Designing a nanobody against a bacterial HEPN domain-containing protein

The binder covers a mostly helical surface of a bacterial HEPN domain-containing protein, where acidic and basic side chains lie among aromatic and aliphatic ones. All structures and outcomes here are computed rather than measured, so real binding could differ.

Target sequence: MERLNSYVGMADNDYAYAKCGIEVGDRLGNYNGTASIAAQAAEKYLKAVIEMCFTDDADAMDLLHSHNLRSLYNKIILKFELHVSSKDCKWLGDFYFDARYPGDNFVTVNKEDAEECLRLLDILSNDVHRILEDEEVQREKQRQILGKLKAF

Starting nanobody: QLQLVESGGGLVQAGGSLRLSCTASGRSGAMGWFRQGPGKEREFVASINAAGILTYYADSVKGRFTISRDNAKNTLYLQMNSLKSEDTAVYYCAKIEYYTYDTNPYDPSYYDVWGKGTRVTVSS

Structure prediction before any mutation:
């Protein structure tokens, strides 16, 4: 399991809670908890990539203050392939408010949509874990090269 | 270099338990277990996603087998309980590198990396 005090660690944690919400939804007749938590998991997955892989990009680092999944997504795809779409990110991100707060845009989430949220998280988490692993490998190689040069 | 190495196979009596391990040189991606019994085609056993949250099981093992992973150790596990003679097979660890809307974790054609297998024999 990833370190909990990290974007990817908390994203995995939120994802687990979103999954558990299906059973709660089966009893309550709505799946709003799953959808809203899934939106938060997706945000943290995208921020994990920004924080790890875009450290020298000031515009990207400013996006760590954003809740806009499409904005995070659009920055990431400049360097990396993600197998969810910009439209998926917009759809999922809207649940952050629309499934959580009463108002004119409020939605009641059905089971099909909740399960689609989890499927999008499955795809996104696969991409993010791969991207972070690849970045750690590249950084380790760079540290070994620098270590050899300094020992010289 | 991505490699998968299975271990934990052996001889066990029916009704017994066994735990298989698969160590990966890389750690990301969805992973699964497949098996090939004598004179049979390779068949799906179980799969777990990269996050360790979603699991999938063949009907023949559901309730008896549990898939899990420890990403800190780059290790995939298969806990096999209530073993039957029909579970006798070579068990293969496998990994999906790229997961998309089209990916089917039950279908071996979506798995990009395969281990060499570990033999499980269940005697009556």
């Amino acid at each position: 399991m990833e370190r909990l005090n990290s974007y990817v660690g908390m994203a995995d944690n939120d994802y687990a809670y979103a999954k558990c919400g299906i059973e709660v939804g089966d009893r309550l007749g709505n799946y709003n908890g799953t959808a809203s938590i899934a939106a938060q998991a997706a945000e943290k997955y995208l921020k994990a990539v920004i924080e790890m892989c875009f450290t020298d990009d000031a515009d990207a680092m400013d996006l760590l203050h954003s809740h806009n999944l499409r904005s995070l997504y659009n920055k990431i795809i400049l360097k990396f392939e993600l197998h969810v779409s910009s439209k998926d990110c917009k759809w999922l991100g809207d649940f952050y408010f629309d499934a959580r707060y009463p108002g004119d845009n409020f939605v009641t989430v059905n089971k099909e949509d909740a399960e689609e949220c989890l499927r999008l998280l499955d795809i996104l988490s696969n991409d993010v874990h791969r991207i972070l692993e690849d970045e750690e490998v590249q950084r380790e190689k760079q540290r070994q090269i620098l270590g050899k040069l300094k020992a010289f | 270099q991505l490699q998968l190495v299975e271990s934990g196979g052996g001889l066990v009596q029916a009704g017994g338990s066994l735990r298989l391990s698969c160590t990966a040189s890389g750690r990301s991606g969805a992973m699964g277990w497949f098996r090939q019994g004598p004179g049979k085609e390779r068949e799906f056993v179980a799969s777990i996603n990269a996050a360790g949250i979603l699991t999938y099981y063949a009907d023949s093992v559901k309730g008896r087998f549990t898939i899990s992973r420890d990403n800190a150790k780059n290790t995939l596990y298969l806990q096999m309980n209530s073993l039957k003679s029909e579970d006798t097979a070579v068990y293969y660890c496998a990994k999906i590198e790229y997961y998309t809307y089209d990916t089917n974790p039950y279908d071996p054609s979506y798995y990009d990396v395969w281990g060499k297998g570990t033999r499980v024999t269940v005697s009556s």

Residues are numbered sequentially along each chain, not by an antibody scheme. Each candidate alters the template, meaning the best binder so far.

1. Problem: What follows when G26R, in the binder's first binding loop, is combined with I53V in its second? Solution: The pair is computed to be favorable and enters the template. G26 only grazes target E133, whereas R26 forms a salt bridge with it and also rests against target V137. The smaller V53 still meets target Y15, A16 and K19. Binder A50 gains contact with target H129, while binder S28 loses some of its contacts. The new charge pair plausibly helps, but neither change is tested alone.

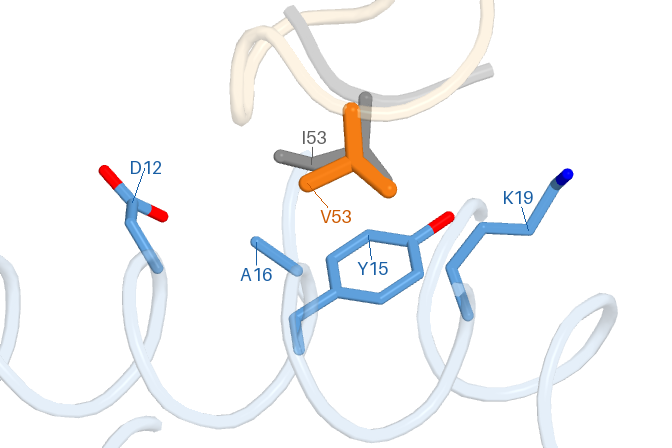
The I53V change near target D12, Y15, A16 and K19, with the old side chain gray, the new one orange and target residues blue. Here and below, any dashes link polar atoms that lie close in one sampled model; the text goes by what most predictions agree on, which may be fewer bonds.

2. Problem: How does the binder respond to A51Y, which puts an aromatic ring in the second loop? Solution: The predicted effect is strongly negative, and the template stands. The methyl group of A51 lies against target Y15, but the tyrosine candidate cannot be placed reliably on the target. The ring may be too bulky, though there are no dependable contacts to show this.

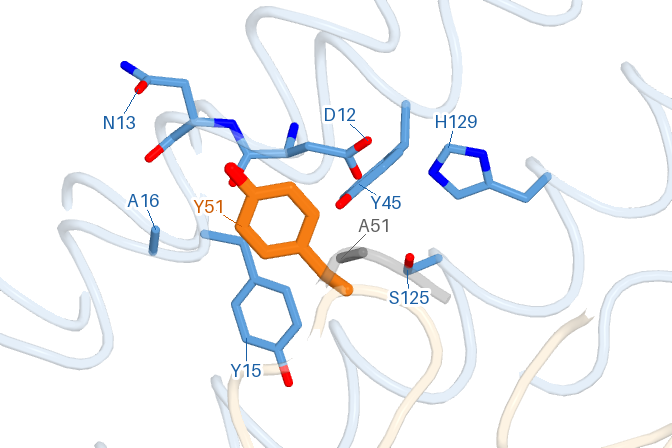
The A51Y change near target D12, Y15, Y45 and H129.

3. Problem: Does moving a side-chain branch toward the backbone, as in L54I, matter? Solution: The change is computed to be roughly neutral, so L54 stays. Leucine touches target K19 and D122, while isoleucine reaches only K19. Elsewhere, some contacts with target N126 and D122 disappear, and binder A72 meets target R3. These shifts may offset one another.

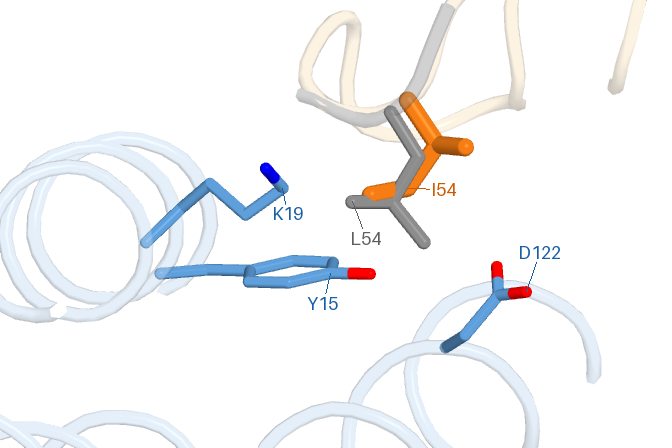
The L54I change beside target Y15, K19 and D122.

4. Problem: What does a larger aliphatic side chain do in A51L? Solution: It is computed to be highly unfavorable, and alanine remains. In place of a complex with A51 against target Y15, there is no trustworthy arrangement of the partners. Leucine's forked end may fit poorly, but no contacts are available to explain the result.

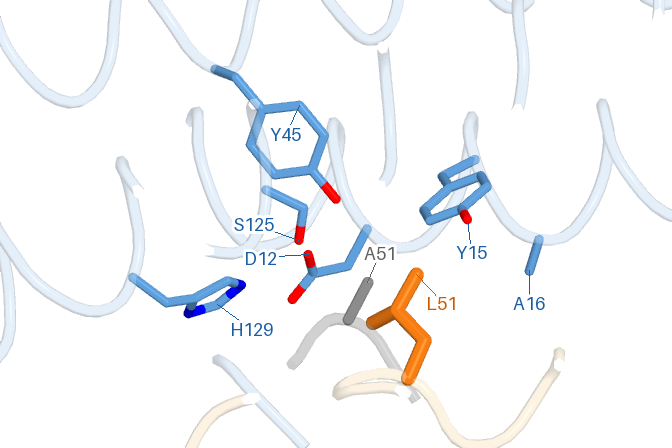
The A51L change near target D12, Y15, Y45 and H129.

5. Problem: How does leucine's isomer fare in A51I? Solution: The predicted effect is positive, and I51 joins the template. Isoleucine retains alanine's contact with target Y15 and extends to D12 and H129. Binder R26 and R27 gain salt bridges to target D134 and E133, respectively, although binder A50 loses its packing and Y99 its hydrogen bond to target D122. Since leucine is the same size, shape probably matters: branching next to the backbone may put the bulk where there is room.

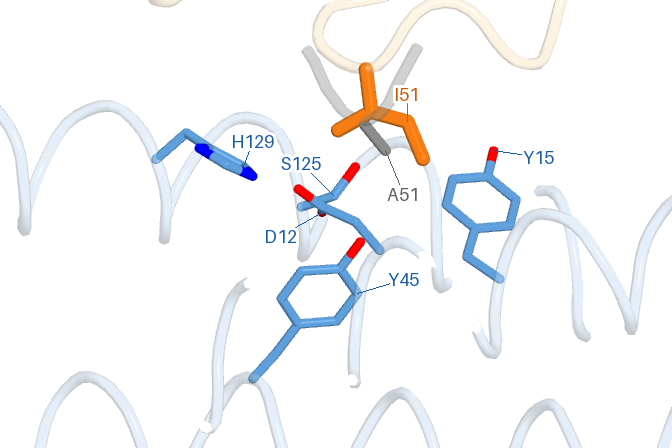
The A51I change among target D12, Y15, Y45, S125 and H129.

6. Problem: What happens when R26M substitutes a long, uncharged side chain in the first loop? Solution: A large negative effect is predicted, so R26 is kept. Methionine still lies against target E133 but cannot form arginine's salt bridges with E133 and D134. Binder V53 also parts from target Y15. This acidic patch seems to reward charge beyond simple contact.

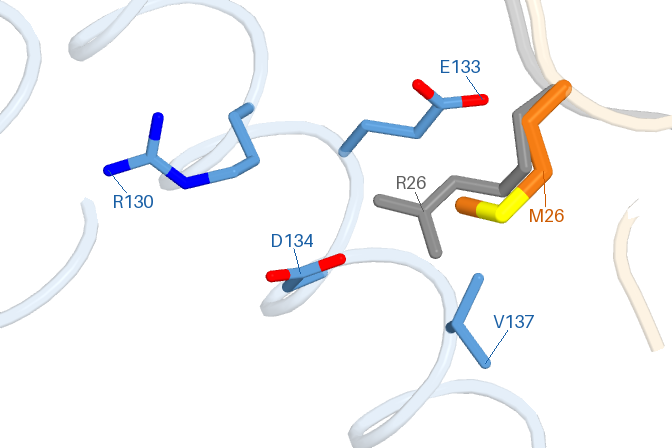
The R26M change near target R130, E133, D134 and V137.

7. Problem: In the third binding loop, what comes of trading a ring for a positive charge with Y101R? Solution: The change is computed to be favorable and is carried forward. In the template, Y101 nestles against target V84, R119, L120 and I123 and hydrogen-bonds to D88. Arginine gives up much of that packing for salt bridges with target D88 and E116. It also touches target R119 and makes a backbone hydrogen bond to it. Pairing with the acids apparently outweighs the nearby like charge.

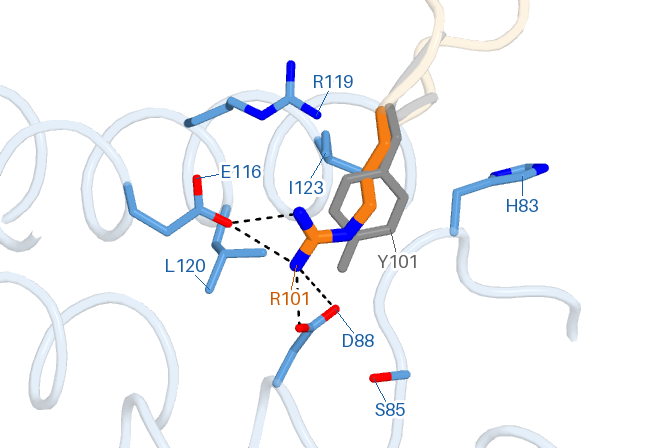
The Y101R change among target D88, E116, R119, L120 and I123.

8. Problem: What is the joint effect of L54Y in the second loop and E97D in the third? Solution: Together they are computed to be unfavorable, and neither is adopted. Y54 keeps leucine's contact with target K19 but exchanges D122 for Y15. D97 loses glutamate's backbone hydrogen bond to target R130 and only skims N126 and R130. Binder R27 gains contact with target H129 while losing bonds to E133 and E136. This candidate alone cannot show which change is responsible.

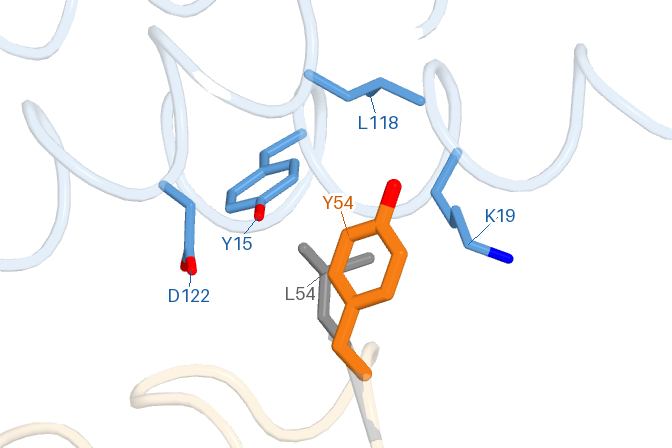
The L54Y change beside target Y15, K19, L118 and D122.

9. Problem: How does a nonpolar ring perform in R101F? Solution: The predicted effect is sharply negative, leaving the template as it is. Phenylalanine sits against target D88, L120 and I123, without arginine's salt bridges to D88 and E116 or the backbone hydrogen bond to R119. Hydrophobic contact seems a poor substitute, perhaps because the ring offers D88 no polar partner.

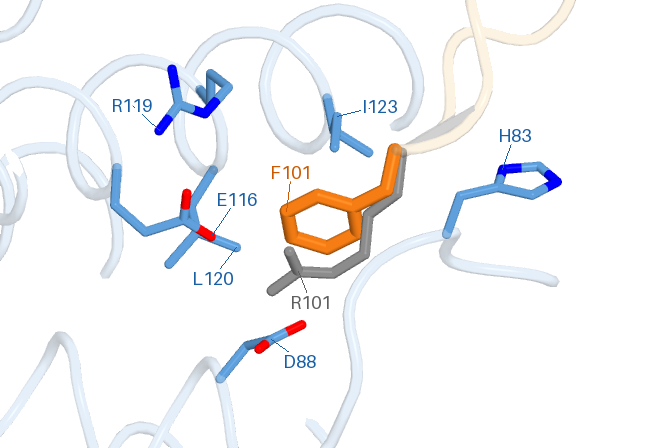
The R101F change near target D88, E116, R119, L120 and I123.

10. Problem: What results from placing an indole in the second loop with I51W? Solution: This is computed to be very unfavorable, and I51 stays. Tryptophan touches target D12, Y15 and H129, as isoleucine does, and adds A16. However, binder N49 loses its hydrogen bonds to target Y15 and D122, and binder V53 loses contact with Y15. The large ring probably displaces its neighbors, at a cost that new backbone hydrogen bonds to target N126 do not repay.

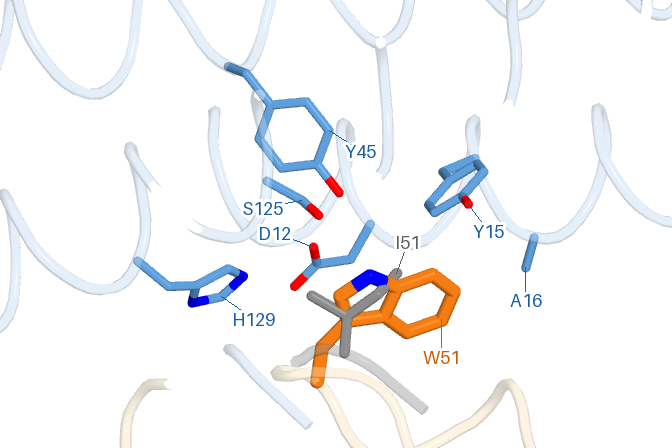
The I51W change among target D12, Y15, A16 and H129.

11. Problem: What does E97D, which shortens an acidic side chain, do by itself? Solution: Its predicted effect is strongly negative, so E97 is retained. The backbone hydrogen bond to target R130 again gives way to marginal contact. Binder R27 shifts toward target H129, and binder R26 and R27 lose salt bridges to target E133 and E136, respectively. Glutamate's length may help position the loops. This change could account for the setback in candidate 8, so L54Y need not be harmful.

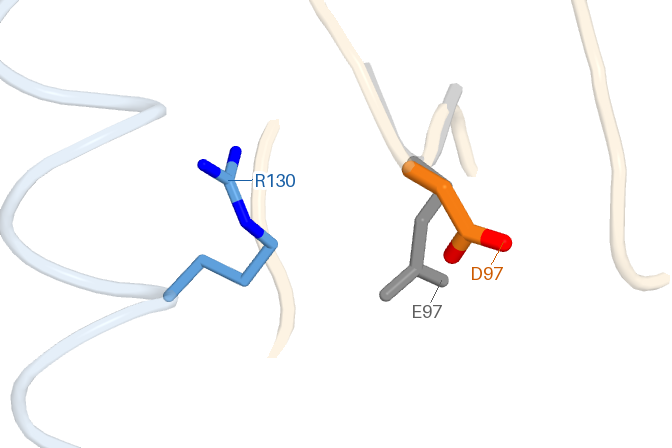
The E97D change beside target R130.

12. Problem: How does a candidate carrying V53W in the second loop and Y99R in the third compare? Solution: The combination is computed to be highly unfavorable and is dropped. In the template, V53 rests on target Y15, A16 and K19, while Y99 lies against target D122 and N126, with a backbone hydrogen bond to the latter. The new complex is too uncertain to interpret. Crowding at 53 and loss of the ring at 99 are both possible causes.

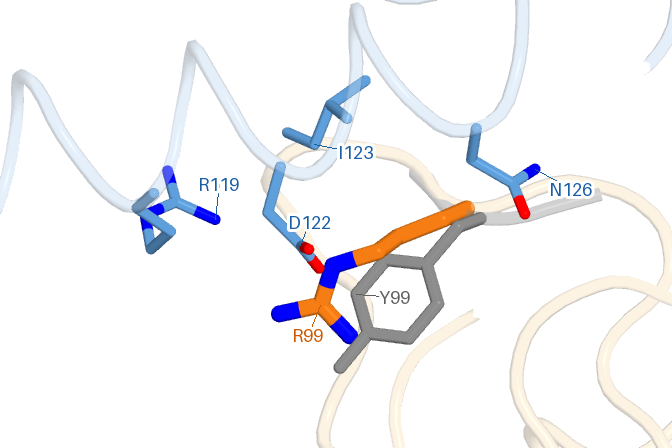
The Y99R change near target R119, D122, I123 and N126.

13. Problem: What if R27N and A50N introduce amides into the first and second loops? Solution: The predicted effect is negative, and the template is unchanged. N27 preserves the backbone hydrogen bond to target E133 but lacks arginine's packing there and its salt bridges with target E2 and E136. Where A50 only brushes target N126, N50 settles against it and hydrogen-bonds to the backbone of target S125. The lost charge pairs may outweigh these gains, though the changes are not separated.

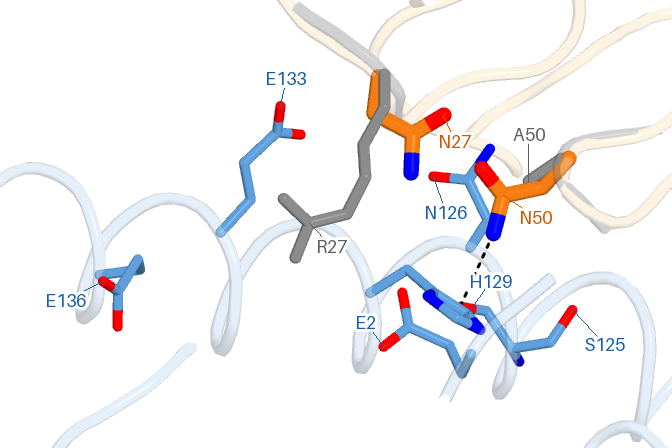
The R27N and A50N changes near target E2, S125, N126, E133 and E136.

14. Problem: What is the consequence of reversing a third-loop charge with R101E? Solution: The reversal is computed to be strongly unfavorable, so arginine stays. Glutamate pairs with target R119 but forfeits the salt bridges to D88 and E116, which probably now repel it. Added contacts from binder Y99 to target D122 and I123 do not rescue the candidate.

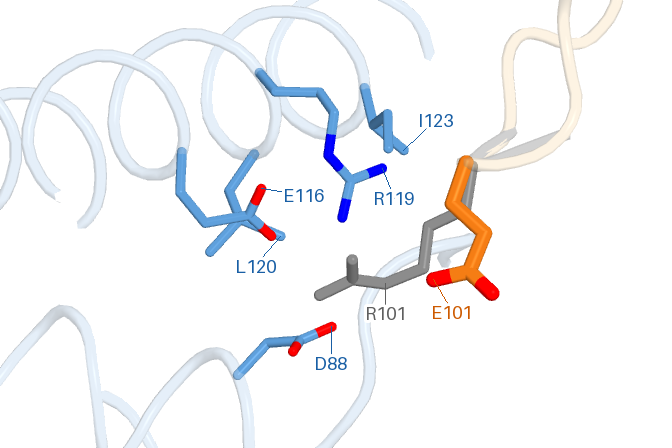
The R101E change among target D88, E116 and R119.

15. Problem: How do S28H in the first loop and R101Q in the third act together? Solution: A negative effect is predicted, and neither change is kept. H28 reproduces serine's contacts with target H129, R130 and E133. Neutral Q101 loses the salt bridges to target D88 and E116 and scarcely reaches R119 and I123. The contacts point to position 101, although an effect of histidine cannot be excluded.

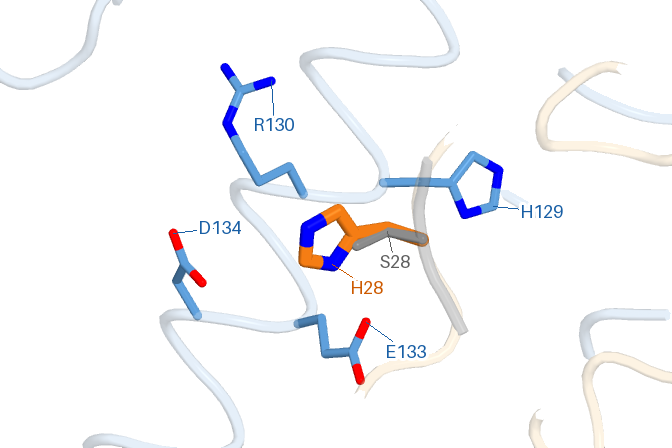
The S28H change beside target H129, R130, E133 and D134.

16. Problem: What happens when R26H puts an imidazole in the first loop? Solution: The change is computed to be very unfavorable, and R26 remains. Histidine touches target E133 without arginine's salt bridges to E133 and D134, and binder R27 loses its packing against E133. Histidine is shorter and mostly uncharged at neutral pH, so, as with methionine, missing charge pairs are the likely cause.

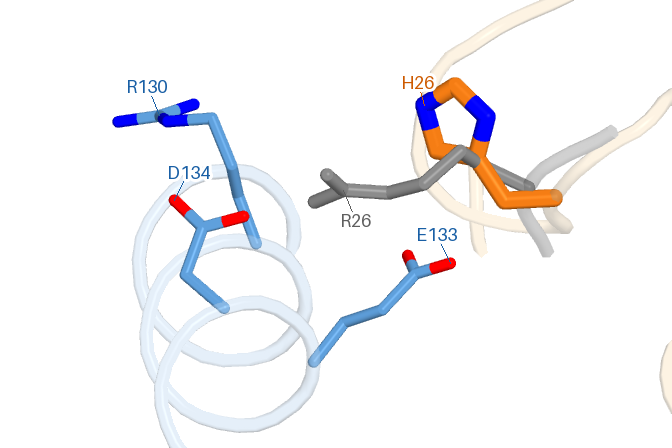
The R26H change near target R130, E133 and D134.

The best design overall is candidate 7, carrying G26R, A51I, I53V and Y101R. It is computed to be far more favorable than the starting nanobody, and its interface is predicted with confidence.

Final sequence: QLQLVESGGGLVQAGGSLRLSCTASRRSGAMGWFRQGPGKEREFVASINAIGVLTYYADSVKGRFTISRDNAKNTLYLQMNSLKSEDTAVYYCAKIEYYTRDTNPYDPSYYDVWGKGTRVTVSS

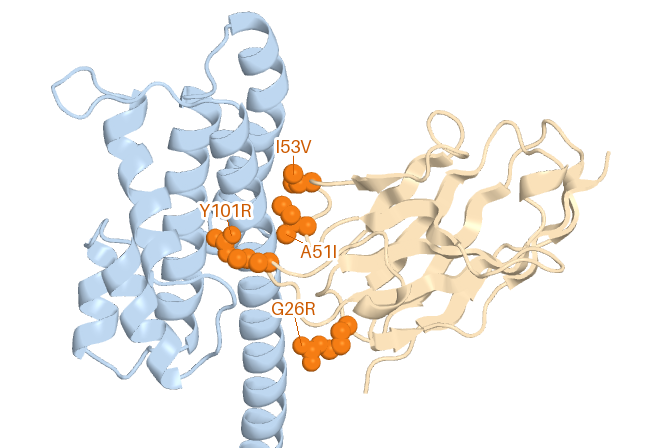
The whole final complex, with the target pale blue, the binder pale orange and side chains that differ from the start as orange spheres.

The predictions favor a binder that meets this target's acidic patches with long, positive side chains. Binder R26 pairs with target E133 and D134, and binder R101 with target D88 and E116. Binder R27 pairs with target E2 and E136, though its importance is less certain.

Around target Y15, the predictions favor compact, branched side chains: isoleucine at binder position 51, with V53 and the hydrogen-bonding N49 alongside. Position 54 accepts leucine or isoleucine, while position 97 prefers glutamate to aspartate. Binder S28, Y98, Y99 and T100 complete the interface along target H83 and the helix from D122 to E133, but none is varied alone.

The changes to avoid, according to these predictions, are removing the charge at 26, removing or reversing it at 101, shortening E97, placing leucine or a large aromatic ring at 51, and combining V53W with Y99R.